Fitting a minibinder to the strand edge and helices of a bacterial esterase

An exposed strand edge offers backbone groups that need hydrogen-bond partners, while the greasy side chains beside it need shelter from water. A binder at such a site has to satisfy both kinds of chemistry while negotiating the charges around the rim. The target here is a lysophospholipase L1-like esterase from Bacteroidota, possibly one domain of it, and the binder has 83 residues. All the structures and changes in binding described here come from prediction, with nothing measured.

Target sequence: MVVIYVGINDVWHKQSSHTGTDYDKYLKFYQALINKIQGAGSKVVLVTPSVVGEKKDGTNELDADLNKYAEGIRSLAAKNNLPVCDLRKVFTEYEAKNNPEDKEKGILTVDRVHLNETGNKLVADQLLPLVK

Starting binder: QKVTIINDFYGFLFPFTFNANLEKALLAFFNNIEKFPFLILKLKEKLEKKGGKKDKEKVLEKIMKEMQKEIQKEMEKIEKEEQ

In silico complex, binder last:
Amino acid sequence: MVVIYVGINDVWHKQSSHTGTDYDKYLKFYQALINKIQGAGSKVVLVTPSVVGEKKDGTNELDADLNKYAEGIRSLAAKNNLPVCDLRKVFTEYEAKNNPEDKEKGILTVDRVHLNETGNKLVADQLLPLVK
Amino acid sequence: QKVTIINDFYGFLFPFTFNANLEKALLAFFNNIEKFPFLILKLKEKLEKKGGKKDKEKVLEKIMKEMQKEIQKEMEKIEKEEQ
């Protein structure tokens, strides 16, 4: 079983350090990685990017890019008949329920980017049933 | 059951393989994932300082080994705290 946990760093670094990969190259790379892992006889699980900034209703600067990359990964999962751990959906719904003050951080992240203990647990809990 | 998580840092892919205690292994991995960018930069700088040339692949292998050690330490910590 192989989990492909790639993508949030590309979006975040593209904004902050100009080292991220553009969307079209990312999808081609992602598909090539799926092919290589399946060719080696392993099962594959895909993962969508979580959050950069915890504000609700699409008001974080990178939300549009994160949504685009998440949809790209969901489409690859559908195309290849693979399961997806949809952290983009899970984290966004969690923020809708658990961030009434619309804070930028502190619910699932330490600093808008790096997950806190609650965020780490949430990812592990979502991923565990897919890899068992 | 064997689980491998492939993650990316600085344009390189790093596979992390777990063979047992998947729940604790996943938690240990994610509890340490934020350290890895800093650990990679620190180790890369240290290895380049010693000789400078190096096979890029061998440098990455050493970095990956150190990251896996950090995950193993966290798993052991979690197991002790359950006692």

The binder's first strand pairs with the target's backbone at M1, V3 and Y5. Its second strand places L13 against target F29 and L33, and its first helix lies along the target helix spanning N120 to V131. Each variant is made from the running best, initially this starting design, and compared with it.

L27F edits a leucine in the binder's first helix that rests against target K121. Computed binding goes down, and the variant has no reliable docked position. A rigid aromatic ring may fit less easily than leucine against the lysine's hydrocarbon stem.

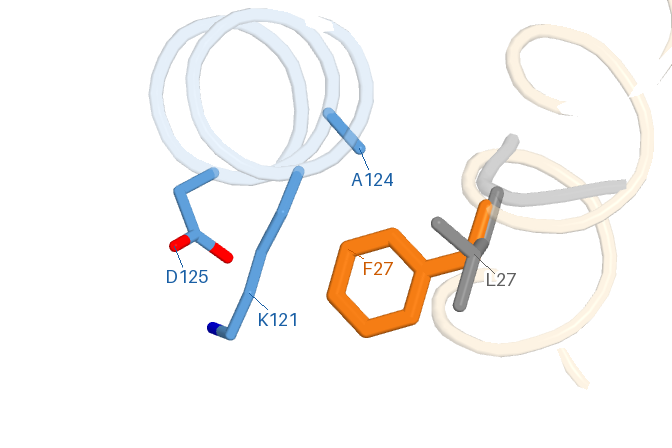
L27F near target K121, A124 and D125, with the old side chain gray, the new one orange and target residues blue. In every panel, a dashed line is a polar contact in that particular model; the description keeps to bonds found in a majority of the models.

L13M and F30K come together. Binder L13 touches target F29 and L33, while F30 nestles among target Y5, N120, V123, A124 and L127, its backbone hydrogen-bonded to N120. The pair is predicted to be strongly deleterious, and the binding mode becomes uncertain. Burying a lysine charge in that mostly nonpolar hollow is a plausible cost, though the methionine may contribute.

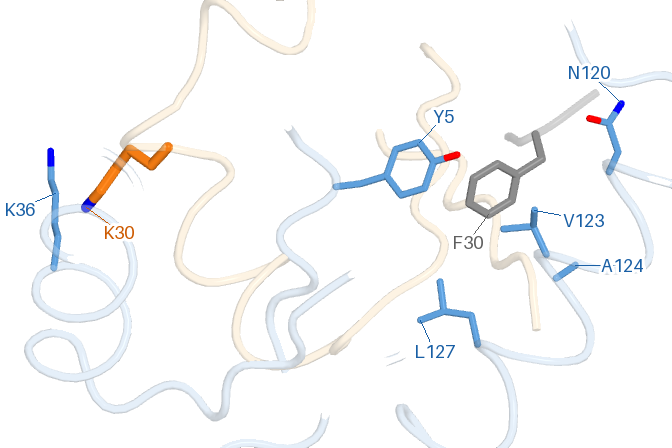
F30K with target Y5, K36, N120, V123, A124 and L127.

E34S shortens a helical glutamate that lies against target H114 and hydrogen-bonds to the backbone of L115. The edit is expected to reduce affinity, and no dependable complex emerges. Serine is probably too short to reach that target loop.

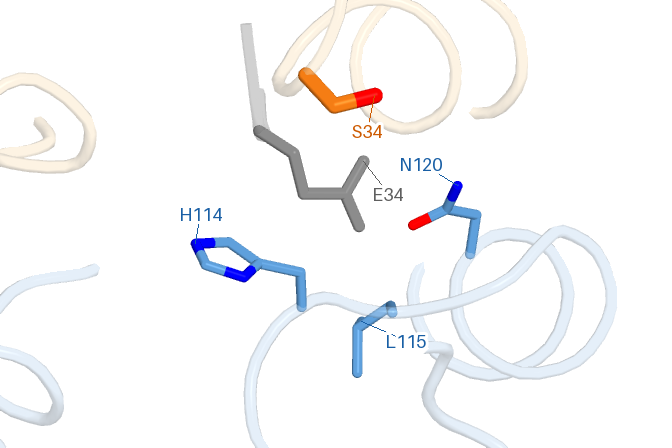
E34S beside target H114, L115 and N120.

The next variant combines K2M, D8V and L26P. Binder K2 pairs its backbone with target M1. D8, on the first strand, touches target V6, makes a backbone hydrogen bond with N9 and sits near the like charge of D10. Helical L26 meets target A124, L127 and L128. Computed binding falls sharply, leaving the docking unresolved. Proline is the natural suspect because it lacks the amide hydrogen a helix needs, but the edits cannot be separated.

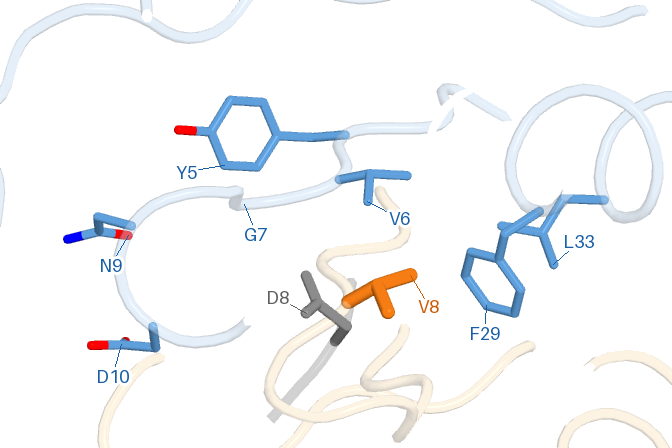
D8V among target Y5, V6, G7, N9, D10, F29 and L33.

L26R changes only the leucine facing target A124, L127 and L128. A large loss of affinity is predicted, with no trustworthy placement of the binder. Those hydrocarbon side chains likely offer nothing to repay stripping water from a guanidinium group.

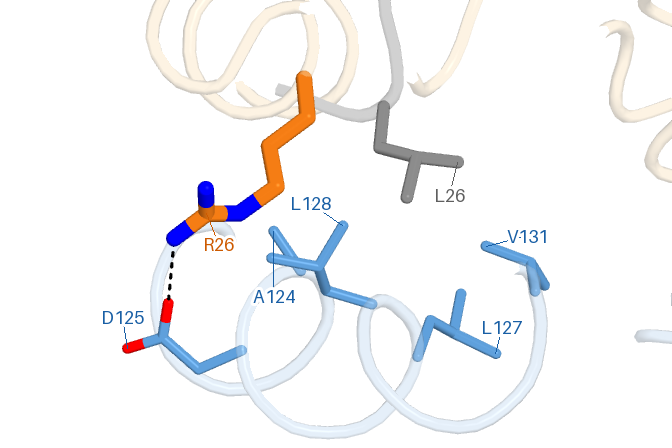
L26R with target A124, D125, L127, L128 and V131.

E23L and F30M both alter the first helix. Binder E23 leans on target L128 near the like charge of D125, and F30 occupies the hollow between target Y5 and V123. Together they are predicted to be strongly deleterious, and the complex is poorly defined. Both new side chains suit a greasy surface in principle, so the cause is unclear.

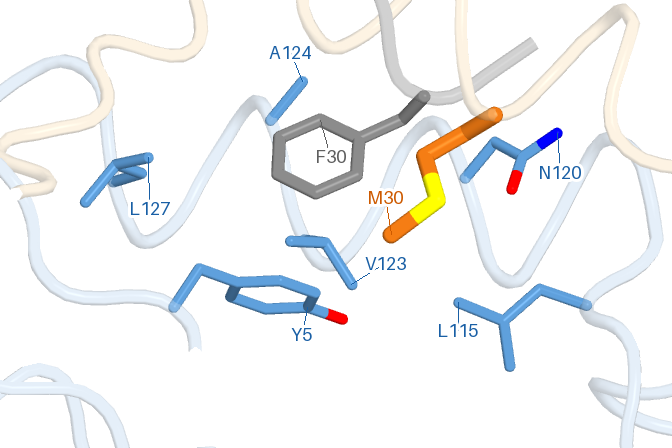
F30M with target Y5, L115, N120, V123, A124 and L127.

L26Q puts an amide where leucine contacts target A124, L127 and L128. Computed binding goes down, without a settled binding mode. The penalty is smaller than for arginine, consistent with a neutral polar group being cheaper to bury than a charge.

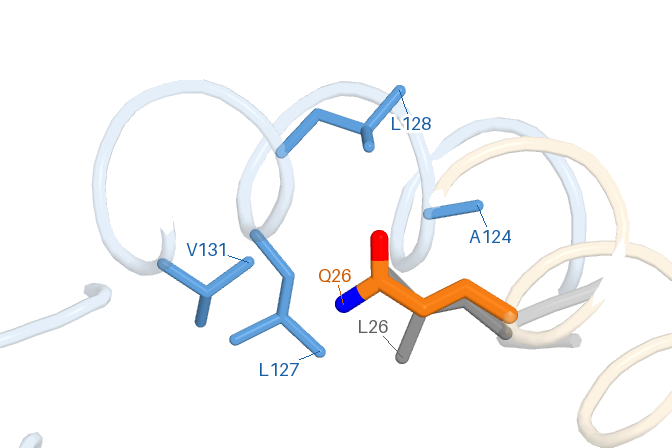
L26Q facing target A124, L127, L128 and V131.

T4D accompanies L26F. Binder T4 pairs through its backbone with target M1 and V3, and L26 covers the target's A124, L127 and L128 patch. The combination is expected to reduce affinity greatly, and its docking is uncertain. Aspartate is a poor strand former and phenylalanine may crowd the patch, so either could be responsible.

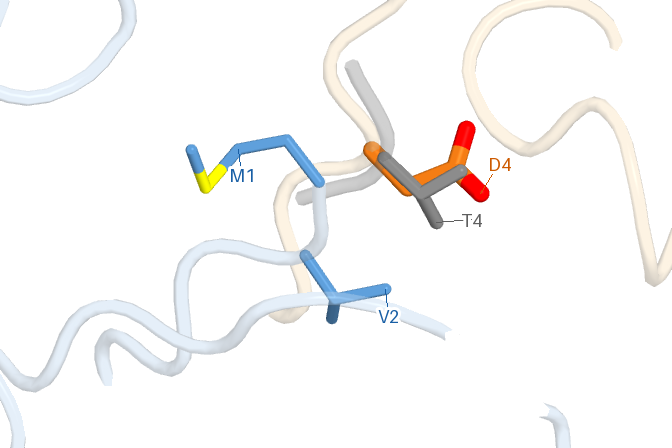
T4D alongside target M1 and V2.

Q1V changes the binder's terminal residue, which has no lasting target contact, and F30G removes the ring lodged among target Y5, N120, V123, A124 and L127. Predicted binding weakens, and no firm arrangement is found. Glycine would empty the hollow and loosen the helix, making it the likelier cause.

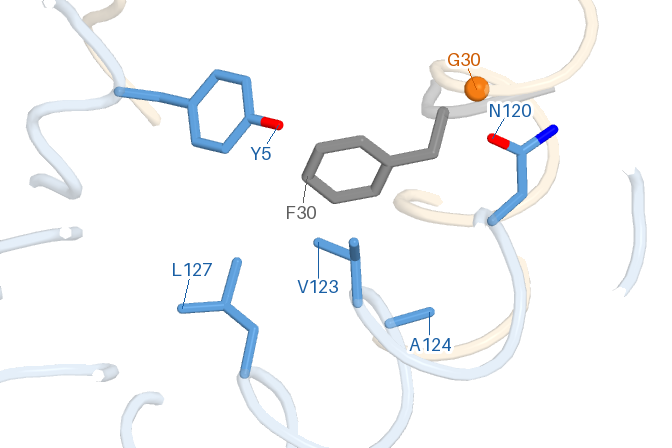
F30G with target Y5, N120, V123, A124 and L127.

Q1S, F30M and F38L are made together. Of the old residues, only F30, in its hollow beside target Y5, steadily touches the target. Computed binding goes up, and this becomes the running best. M30 retains contact with Y5, N120 and V123 and the backbone hydrogen bond to N120, but gives up A124 and L127. S1 and L38 stay off the interface. Methionine is thus acceptable here, perhaps because it is flexible and nonpolar, although no single edit can claim the gain. This also turns suspicion toward E23L in the earlier pairing with F30M.

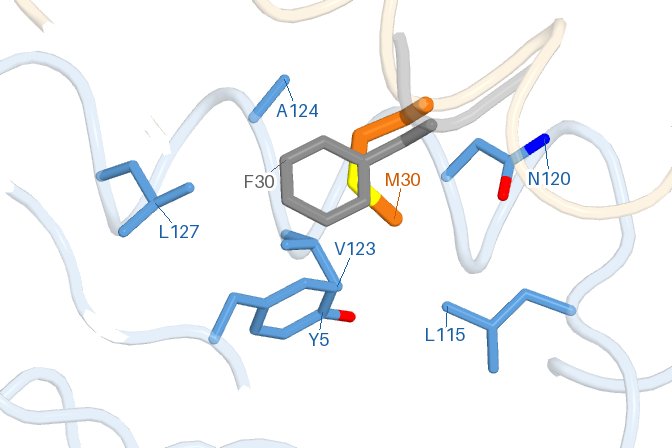
F30M amid target Y5, L115, N120, V123, A124 and L127.

L22I and E23R edit neighbours in the first helix. Binder L22 grazes target L128 and V131, and E23 rests on L128 near the acidic D125. The pair is predicted to be beneficial and is carried forward. I22 keeps the same light contacts and R23 still lies on L128, while binder I5 loses touch with target V3 and binder I33 with target Y5. Relief of the repulsion with D125 is a reasonable explanation, though no salt bridge appears and the isoleucine may matter too.

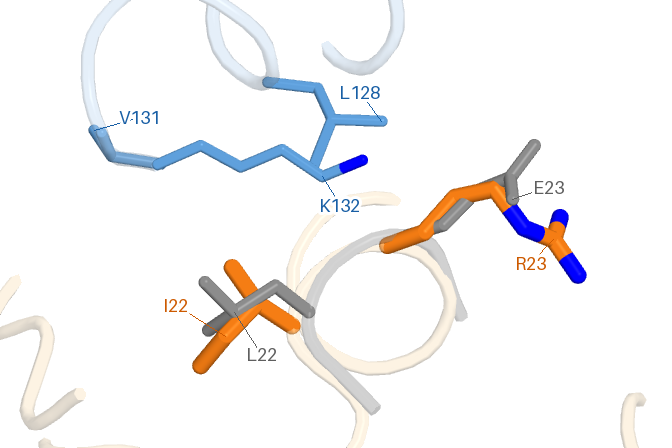
L22I and E23R near target L128, V131 and K132.

L13M is now paired with M30R. Binder L13 sits against target F29 and L33, and M30 against target Y5, N120 and V123. Computed binding drops steeply, and the binder cannot be placed with confidence. As with lysine, a charge at position 30 probably suits the hollow badly, but both of those variants also carry L13M.

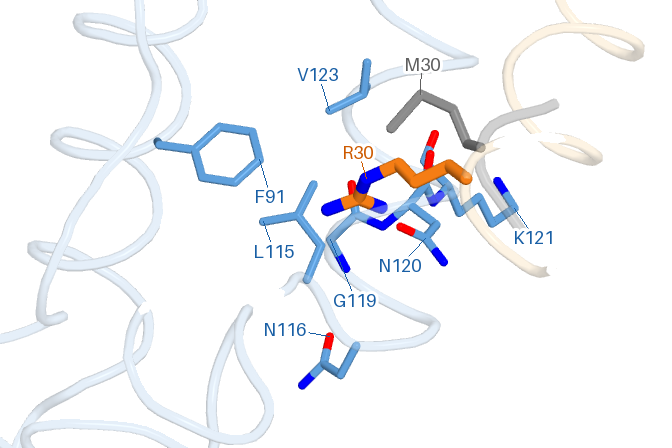
M30R with target F91, L115, N116, G119, N120, K121 and V123.

N7K replaces a first-strand asparagine that hydrogen-bonds to the backbone of target Y5. It is expected to enhance affinity greatly and joins the running best. K7 lies against Y5 instead, and binder I33 regains its contact with that tyrosine. The lysine's long stem may help cover Y5, and its charge may ease the crowding of binder D8 and target D10, although no salt bridge is seen.

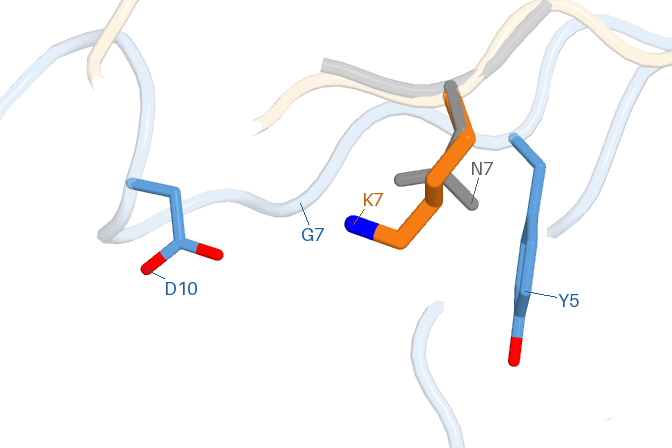
N7K beside target Y5, G7 and D10.

D8Y comes with M30T. Binder D8 now touches target V6 and V11 and hydrogen-bonds to the backbone of G7, still close to D10, while M30 fills the hollow by target Y5. The prediction is strongly deleterious, with no reliable docked structure. Tyrosine may be too bulky for the target loop, and short, branched threonine may serve both the hollow and the helix poorly.

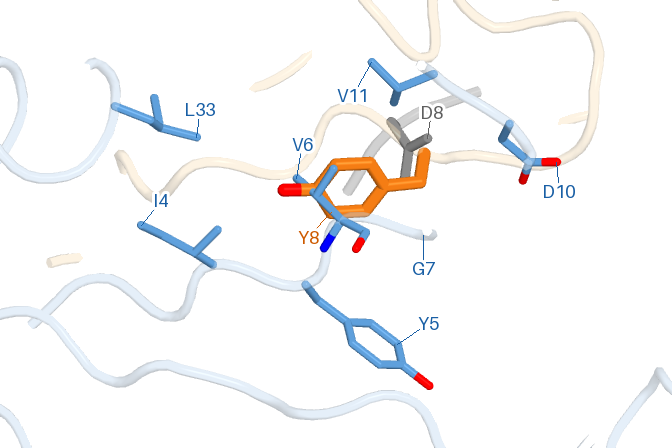
D8Y among target I4, Y5, V6, G7, D10, V11 and L33.

R23L swaps the arginine lying on target L128 for a nonpolar residue. Computed binding goes down by a large margin. L23 reaches target A124, L127 and L128, but the binder shifts. Its K24 now touches target K121 and A124 and its L27 touches V123, while L26 loses A124 and L127 and K2 unpairs from target M1. The new leucine seems to compete for the patch that L26 covers, which could also explain the result with E23L.

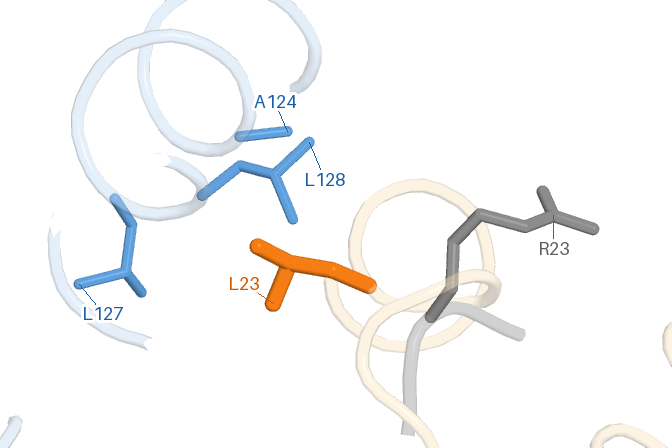
R23L against target A124, L127 and L128.

K2W and K7Q replace the binder lysines that pair with the backbone of target M1 and rest on target Y5, respectively. The variant is expected to reduce affinity. W2 preserves the pairing and Q7 still touches Y5, so the contacts do not explain the loss. Removing positive charge is one possibility.

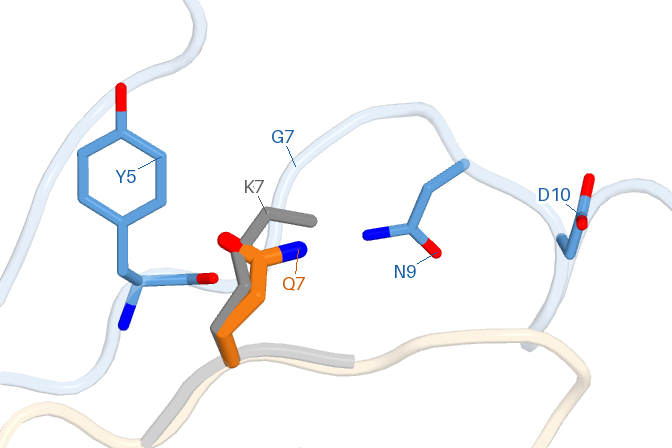
K7Q near target Y5, G7, N9 and D10.

I22S puts a small polar residue where isoleucine only brushes target L128 and V131. Predicted binding falls sharply. S22 just reaches L128. Binder R23 leaves L128 for a salt bridge with D125 and L27 gains target N120, but K2 unpairs from target M1 and binder F29 loses target Y5. The isoleucine may brace the binder's helix and strand in position, a role its faint target contacts would hide.

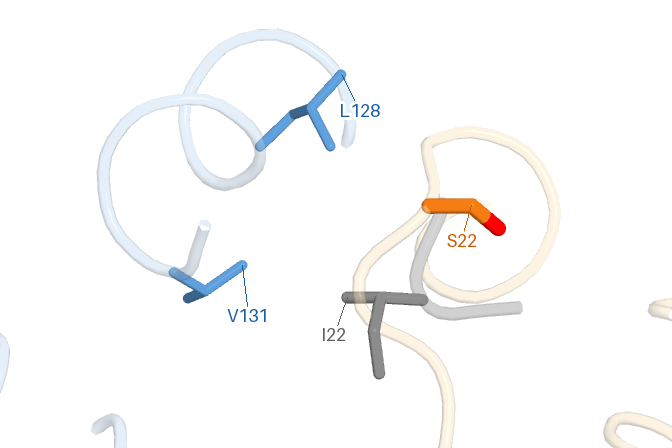
I22S beside target L128 and V131.

E79D shortens an acidic residue in the binder's second helix that has no persistent target contact. It is predicted to be neutral, and the running best stays as it is. D79 also makes no contact, so keeping the same charge away from the interface presumably changes little.

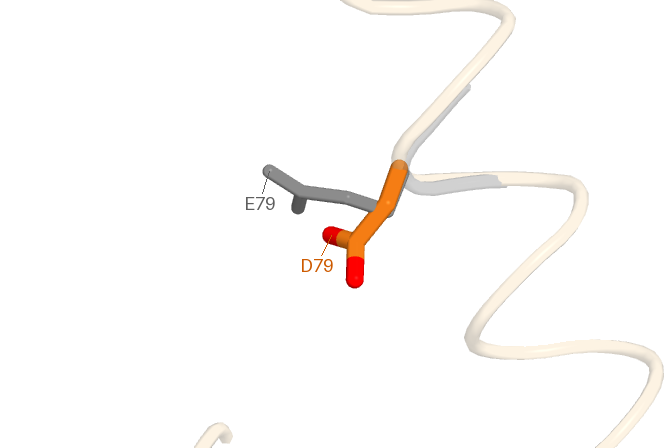
E79D, with no target residue close enough to be drawn.

K7M and D8E alter the binder's first strand, where K7 rests on target Y5 and D8 meets target V6, V11 and the backbone of G7. Computed binding goes down. M7 still touches Y5. E8 keeps V6 and stays near D10, but loses V11 and the G7 hydrogen bond, and binder F29 slips off Y5. Glutamate may be too long for this loop. The lost lysine charge could also matter, as it could with K7Q, though neither variant isolates it.

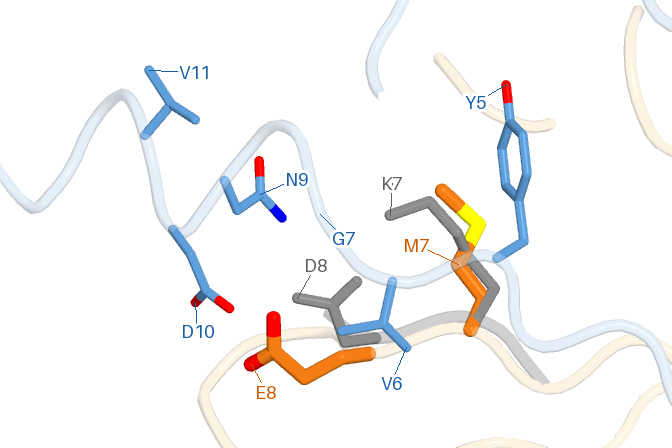
K7M and D8E with target Y5, V6, G7, N9, D10 and V11.

The overall best design is the one made by N7K, carrying Q1S, N7K, L22I, E23R, F30M and F38L. Its interface is modelled with confidence, and it is predicted to bind far better than the start.

Final binder: SKVTIIKDFYGFLFPFTFNANIRKALLAFMNNIEKFPLLILKLKEKLEKKGGKKDKEKVLEKIMKEMQKEIQKEMEKIEKEEQ

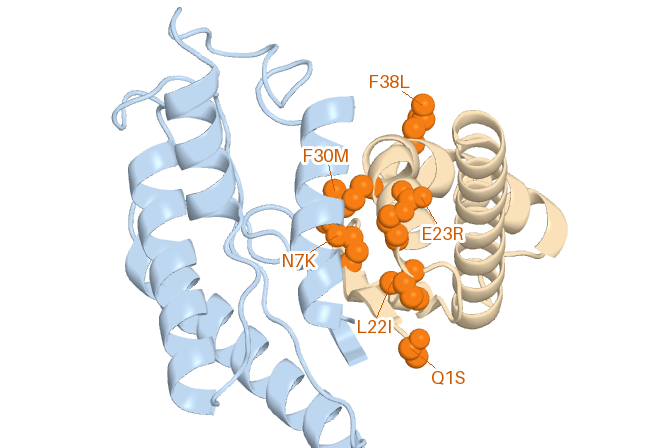
The whole final complex, with the target pale blue, the binder pale orange and side chains that differ from the start as orange spheres.

For this target, the predictions favor a binder strand that pairs through positions 2, 4 and 6 with target M1, V3 and Y5, together with a helix that covers the neighbouring nonpolar surface. Target Y5 is a hub, surrounded by binder I5, K7, F29, M30 and I33. Lysine at binder position 7 gives the clearest predicted gain from a single edit. The favored helix has a branched hydrocarbon at 22, leucines at 26 and 27, a large nonpolar residue such as methionine at 30, and a glutamate at 34 reaching toward target H114. Arginine suits position 23, near target L128 and D125. Aspartate at 8 and leucine at 13 are reasonable to keep, though neither is tested alone.

The predictions argue against polar or charged groups at 26, serine at 22 or 34, and phenylalanine at 27. Less directly, they disfavor proline at 26 and charged or small residues at 30. They also warn against leucine at 23, where extra hydrophobic contact comes with a shifted binder and frayed strand pairing.